# Mutations at the interface of a minibinder with TsaE

The target was the bacterial tRNA threonylcarbamoyladenosine biosynthesis protein TsaE.

Target sequence: MLTKNEEGTQNFAKELWQQYEKYYGLKSIIFALQGEMGAGKTQFTKGLAKAMGIEELVTSPTFAIENEYEDHKNKLYHFDAWRLEDSKEFESLGFPLLIKNKSVISIEWADRVADVIREFDDEAIVIWVNIKFCKDESQRIINWGVTK

Starting minibinder sequence: GKFNPNNLMLIIVNGTSTFILPDLDDPEKLLIRVIDADGSQKEDIKVPANILIDELLEKIEEALEEFRKKGLVSEEDKEDILKLFEEEFKKMQ

Modelled complex:
Amino acid sequence: MLTKNEEGTQNFAKELWQQYEKYYGLKSIIFALQGEMGAGKTQFTKGLAKAMGIEELVTSPTFAIENEYEDHKNKLYHFDAWRLEDSKEFESLGFPLLIKNKSVISIEWADRVADVIREFDDEAIVIWVNIKFCKDESQRIINWGVTK
Amino acid sequence: GKFNPNNLMLIIVNGTSTFILPDLDDPEKLLIRVIDADGSQKEDIKVPANILIDELLEKIEEALEEFRKKGLVSEEDKEDILKLFEEEFKKMQ
């Protein structure tokens, strides 16, 4: 059962997907997620997968670093940069190839690999999302924007 | 001061989501969207992308007041949402 904040965070992901899905197949779409542990980064990715019609179970890839989810039509790549020691390790995991393949990518702890992500600002739509706790558990503040 | 359209935001209070979104069909516009928890009810207002922050807060209040009139958000939650937007806009200056 989802709390109201979890549902709201998933609905936000659905709203963003509706705005940017027209670019799927034309450019890579990167959801670069920031926020403290437990703030809602994985909930965002769950909502994104649902909006894409993907029914597989979404779990945080903190230890695996990368998960993939798909249906007949759509595929979502899900990274967690928390455990990476060097942002160049992220690049060697095949991120540039995913960009060339015009993929949809969700990255938790994306600030840790921001330098790598910025290398592709001209080739991808990068949507930075910062999810913040408030003192009141019923509240969230999410700041977001698209880099140029 | 003017709102920076590169710093978009969402505030969630008790399941009510208040968005500042780009209007993807008109780069000179922003969309203020208030949505209830299950997404079934919404209130939209379009504003200029170069809007002043004080005017943006007034438009957010307008959208929230329409929600409140329909019983979809409490007066307390509306006031909490507005205060959070005001605080966040101060950080952007």

All structures and changes in binding described here were predicted by computation, and none was observed experimentally.

## The binder's second helix and a loop

The first candidate, L84F, was a predicted loss for binding. Leu84, in the binder's second helix, had rested against Gln139 on a target strand. With phenylalanine there, no reliable arrangement of the complex emerged, so the new contacts could not be read. A rigid ring may have been harder to accommodate than leucine. The starting sequence remained the working design.

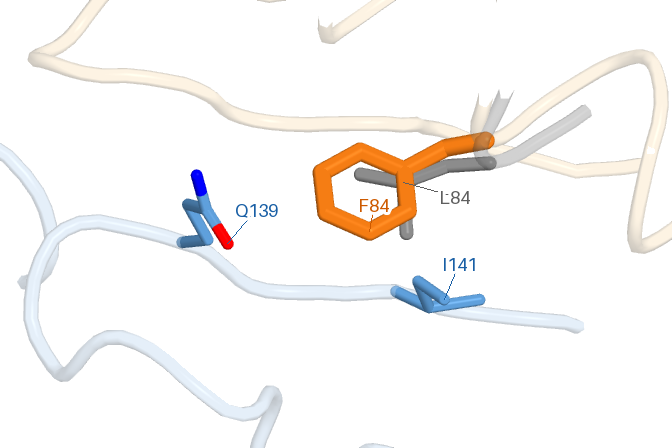
L84F near target Gln139 and Ile141, with the old side chain in gray, the new one in orange and the target's residues in blue. These views use one predicted model apiece and draw its polar contacts as dashes; the text follows the consensus of the predictions, so the two can differ.

If L24N were made, the predictions indicated, binding would probably be untouched. Leu24, in a binder loop, had packed against target Gln19, which the polar asparagine only grazed. That packing apparently contributed little, and the working design kept its leucine.

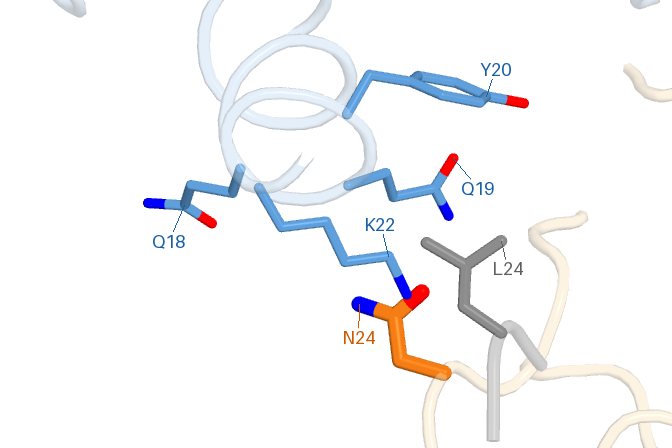
L24N near target Gln18, Gln19, Tyr20 and Lys22.

## The binder's first two strands

With I12V in place, the target was predicted to be engaged less well than by the working design. Ile12, on the binder's first strand, had formed a backbone hydrogen bond with target Arg140 while packing against that residue and Gly8. The valine complex could not be modelled with confidence. Valine keeps isoleucine's branching but is one carbon shorter, so it may have underfilled the space between the target's helix and strand. The mutation was discarded.

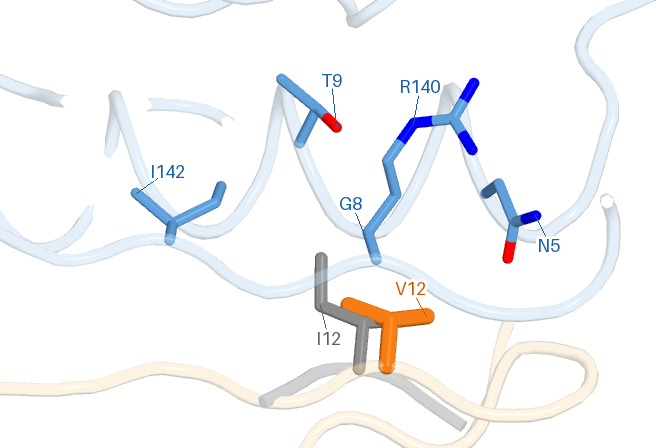
I12V among target Asn5, Gly8, Thr9, Arg140 and Ile142.

F19E was expected to leave affinity essentially intact. Phe19, on the binder's second strand, had lain against Phe12 and Glu15 of the target helix. Glutamate still packed on Phe12 but brought its negative charge close to Glu15. The tolerance of so unpromising a pairing suggested a permissive position, perhaps because the carboxylate could turn toward solvent. Phenylalanine was retained.

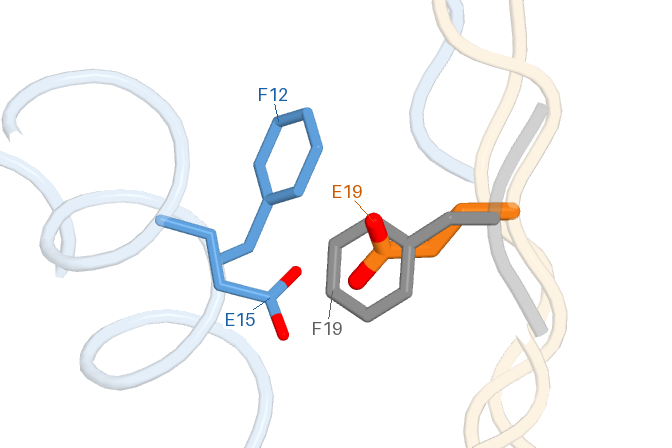
F19E beside target Phe12 and Glu15.

The next candidate, S17V, improved predicted binding. Ser17, also on the binder's second strand, had scarcely reached target Gly8, whereas valine packed against it. Glycine leaves a shallow hollow on a helix surface, and a compact nonpolar side chain plausibly covered it better. Valine also favors strand geometry. Elsewhere, binder Leu24 gained contact with target Tyr20. This candidate became the working design.

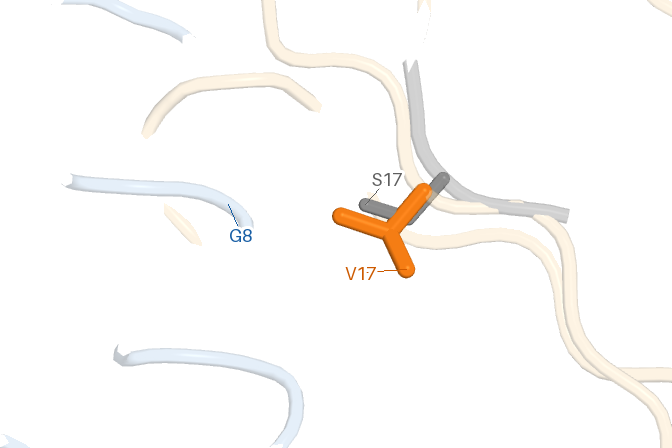
S17V opposite target Gly8.

The binder with L21N was predicted to bind far less avidly than the working design. Leu21, further along the second strand, had packed against target Trp144, and with asparagine the binder could no longer be placed with confidence. A small polar amide is a poor substitute for leucine against a broad aromatic ring, so the loss of hydrophobic packing was a likely cause. Leu21 was kept.

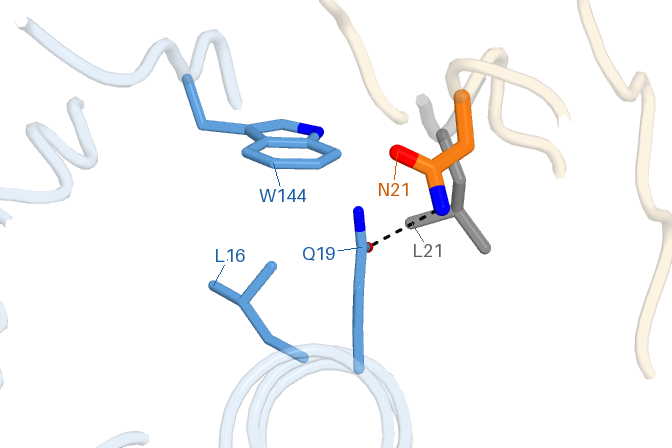
L21N near target Leu16, Gln19 and Trp144.

## Charged residues on the target's strand and helix

E88K amounted to a large predicted loss for binding. Glu88, in the binder's second helix, had formed a salt bridge with target Lys132 and packed on Ile141. The lysine candidate gave no dependable model of the complex. Since binder Lys91 already lay near target Lys132, the reversal may have crowded too much positive charge into one place. It was not carried forward.

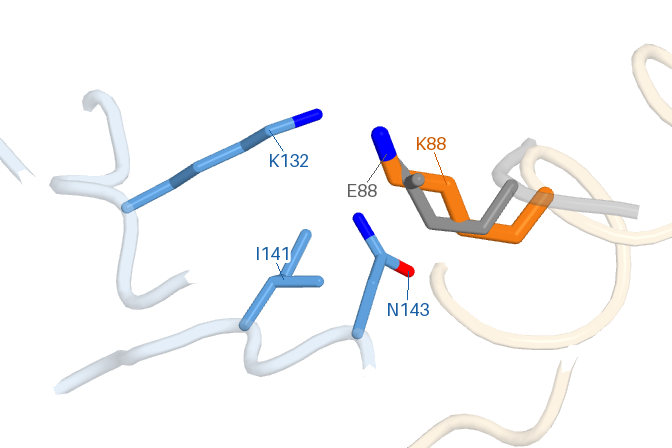
E88K near target Lys132, Ile141 and Asn143.

Were I35V made, predicted binding would be much the same. Ile35, on the binder's third strand, had packed against target Glu15, and the shorter valine made only marginal contact. Nonpolar packing against this charged residue seemed to matter little, and the working design was unchanged.

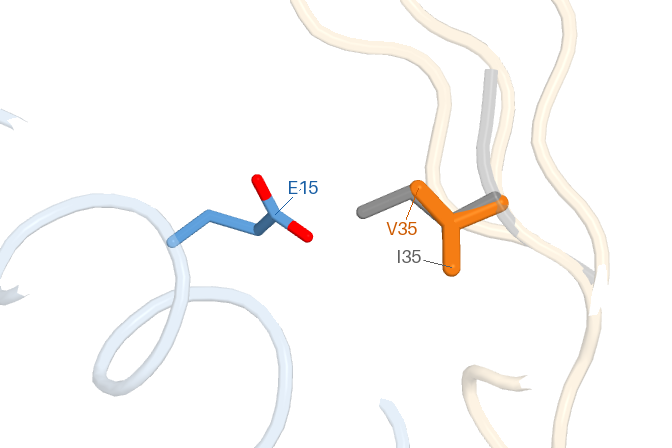
I35V beside target Glu15.

## The paired strand and its surroundings

With L10A in place, the target was predicted to be engaged far better than by the working design. Leu10, on the binder's first strand, had packed against target Phe12 and Ile142 and shared a backbone hydrogen bond with Ile142. Alanine preserved all of these contacts, and nearby binder Ile12 now also reached target Thr9. Leucine may have been too large for the site, with a single methyl group allowing the two surfaces to settle together. L10A joined S17V in the working design.

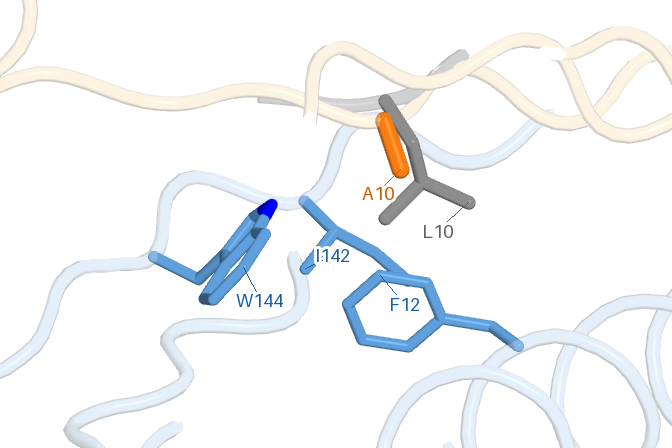
L10A among target Phe12, Ile142 and Trp144.

D38L was expected to have no appreciable effect on affinity. Asp38, in a binder loop, had only brushed target Asn11, and leucine did the same, so the position was probably too peripheral for its chemistry to matter. Binder Val17 picked up contact with target Phe12, without evident benefit. The mutation was set aside.

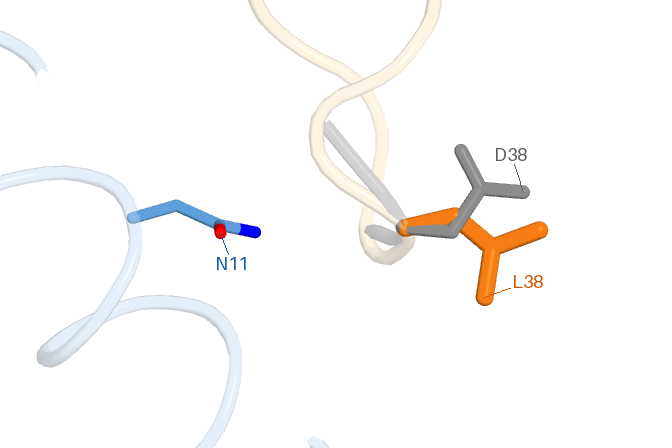
D38L near target Asn11.

The candidate carrying M9Q showed improved predicted binding. On the binder's first strand, Met9 and its replacement both made only glancing contact with target Ile142, Asn143 and Trp144, so the local contacts did not explain the result. The differences lay elsewhere: binder Val17 packed on target Phe12, binder Lys42 hydrogen-bonded to target Gln18, and binder Glu88 hydrogen-bonded to target Asn143. Glutamine may have acted indirectly, through a small adjustment in how the binder sat. M9Q was added to the working design.

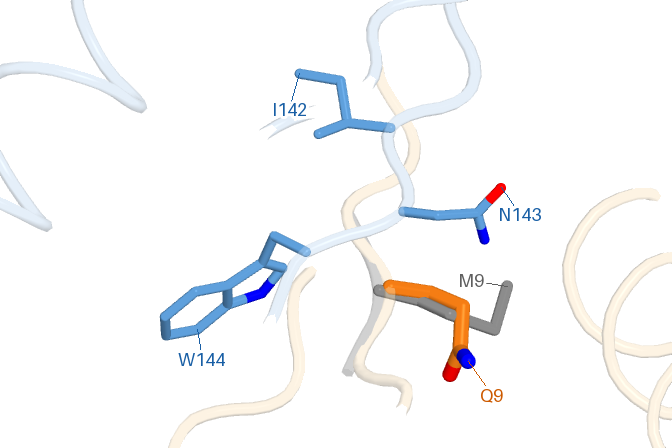
M9Q alongside target Ile142, Asn143 and Trp144.

## Side chains facing the target's helix and strands

The binder with F19L was predicted to bind about as avidly as the working design. Binder Phe19 had touched target Phe12 and Glu15, whereas leucine packed only on Phe12, and binder Val17 lost its own contact with that ring. Together with the glutamate candidate, this suggested that position 19 did not need an aromatic side chain. The working design stayed as it was.

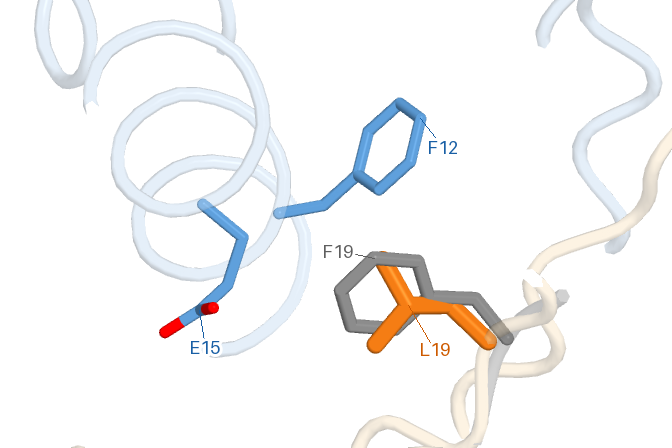
F19L beside target Phe12 and Glu15.

I12Y represented a large loss for predicted binding. Binder Ile12 had been nestled against target Gly8, Thr9 and Arg140. Tyrosine kept the backbone bond to Arg140 and the contact with Gly8, but packed on Lys4, Asn5 and Ser138 in place of Thr9 and Arg140, and hydrogen-bonded to the backbone of Lys4. Meanwhile, binder Ala10 lost its packing on target Ile142, Val17 its packing on target Phe12, and Lys42 its bond to target Gln18. The large ring seemed to have gained its new contacts by disturbing the wider fit, and it was rejected.

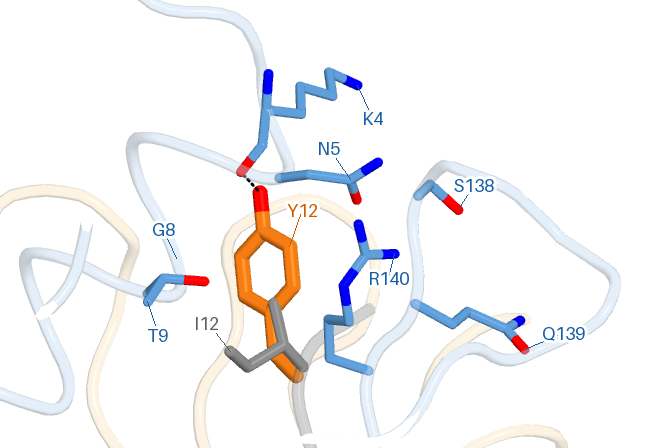
I12Y among target Lys4, Asn5, Gly8, Thr9, Ser138 and Arg140.

If I12A were made, predicted binding would be severely compromised. Alanine kept the backbone bond to target Arg140 but none of isoleucine's packing on Gly8, Thr9 and Arg140. Binder Val17 and Lys42 again lost their contacts with target Phe12 and Gln18. Shortening to alanine, which had helped at position 10, here probably left a gap. With valine and tyrosine also faring worse, the site appeared closely matched to isoleucine, which was retained.

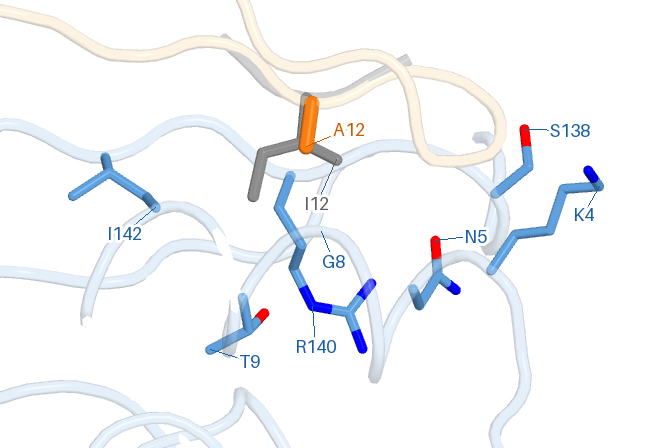
I12A among target Gly8, Thr9, Arg140 and Ile142.

With E88Q in place, the target was predicted to be engaged about as well as by the working design. Glutamine gave up binder Glu88's salt bridge with target Lys132 but kept the packing on Ile141 and the hydrogen bond to Asn143. Binder Lys91 also no longer lay close to Lys132, which may have offset the loss. The salt bridge thus looked dispensable, and the earlier result with lysine more likely reflected the added positive charge. Glu88 was kept.

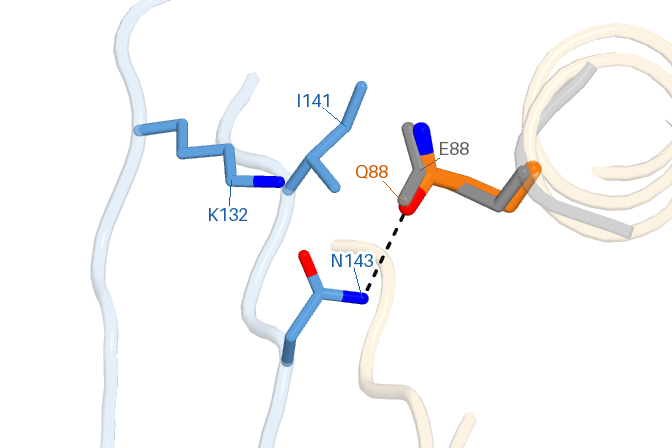
E88Q near target Lys132, Ile141 and Asn143.

## The interface as a whole

The best design overall combined S17V, L10A and M9Q. It was predicted to bind far better than the starting design, and its interface was modelled with confidence.

Final sequence: GKFNPNNLQAIIVNGTVTFILPDLDDPEKLLIRVIDADGSQKEDIKVPANILIDELLEKIEEALEEFRKKGLVSEEDKEDILKLFEEEFKKMQ

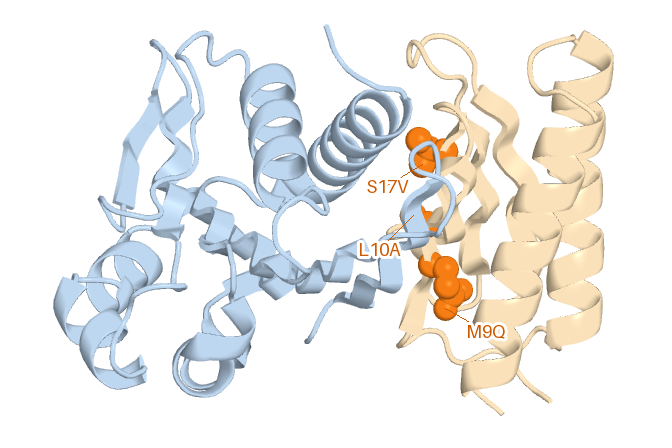
The final complex, with the target in pale blue, the binder in pale orange and the side chains that differ from the start as orange spheres.

The predictions favored a binder that paired its first strand with the target, through backbone hydrogen bonds from binder Leu8, Ala10, Ile12 and Asn14 to target Trp144, Ile142, Arg140 and Ser138. Along that strand, the size of each side chain appeared decisive. Position 10 did best with a small alanine against target Phe12 and Ile142, whereas position 12 called for isoleucine against target Gly8, Thr9 and Arg140. Glutamine was preferred to methionine at position 9, for reasons that remained unclear.

Around this strand, the predictions favored a compact nonpolar residue at binder position 17, over target Gly8, and leucine at position 21, against target Trp144. In the second helix they favored leucine at position 84 and either glutamate or glutamine at position 88, where both reached target Ile141 and Asn143. Binder positions 19, 24, 35 and 38 tolerated the substitutions tried without gaining from them. The changes to avoid, on these predictions, were a smaller or much bulkier residue at position 12, a small polar one at 21, an aromatic ring at 84, and a positive charge at 88, facing the target's Lys132.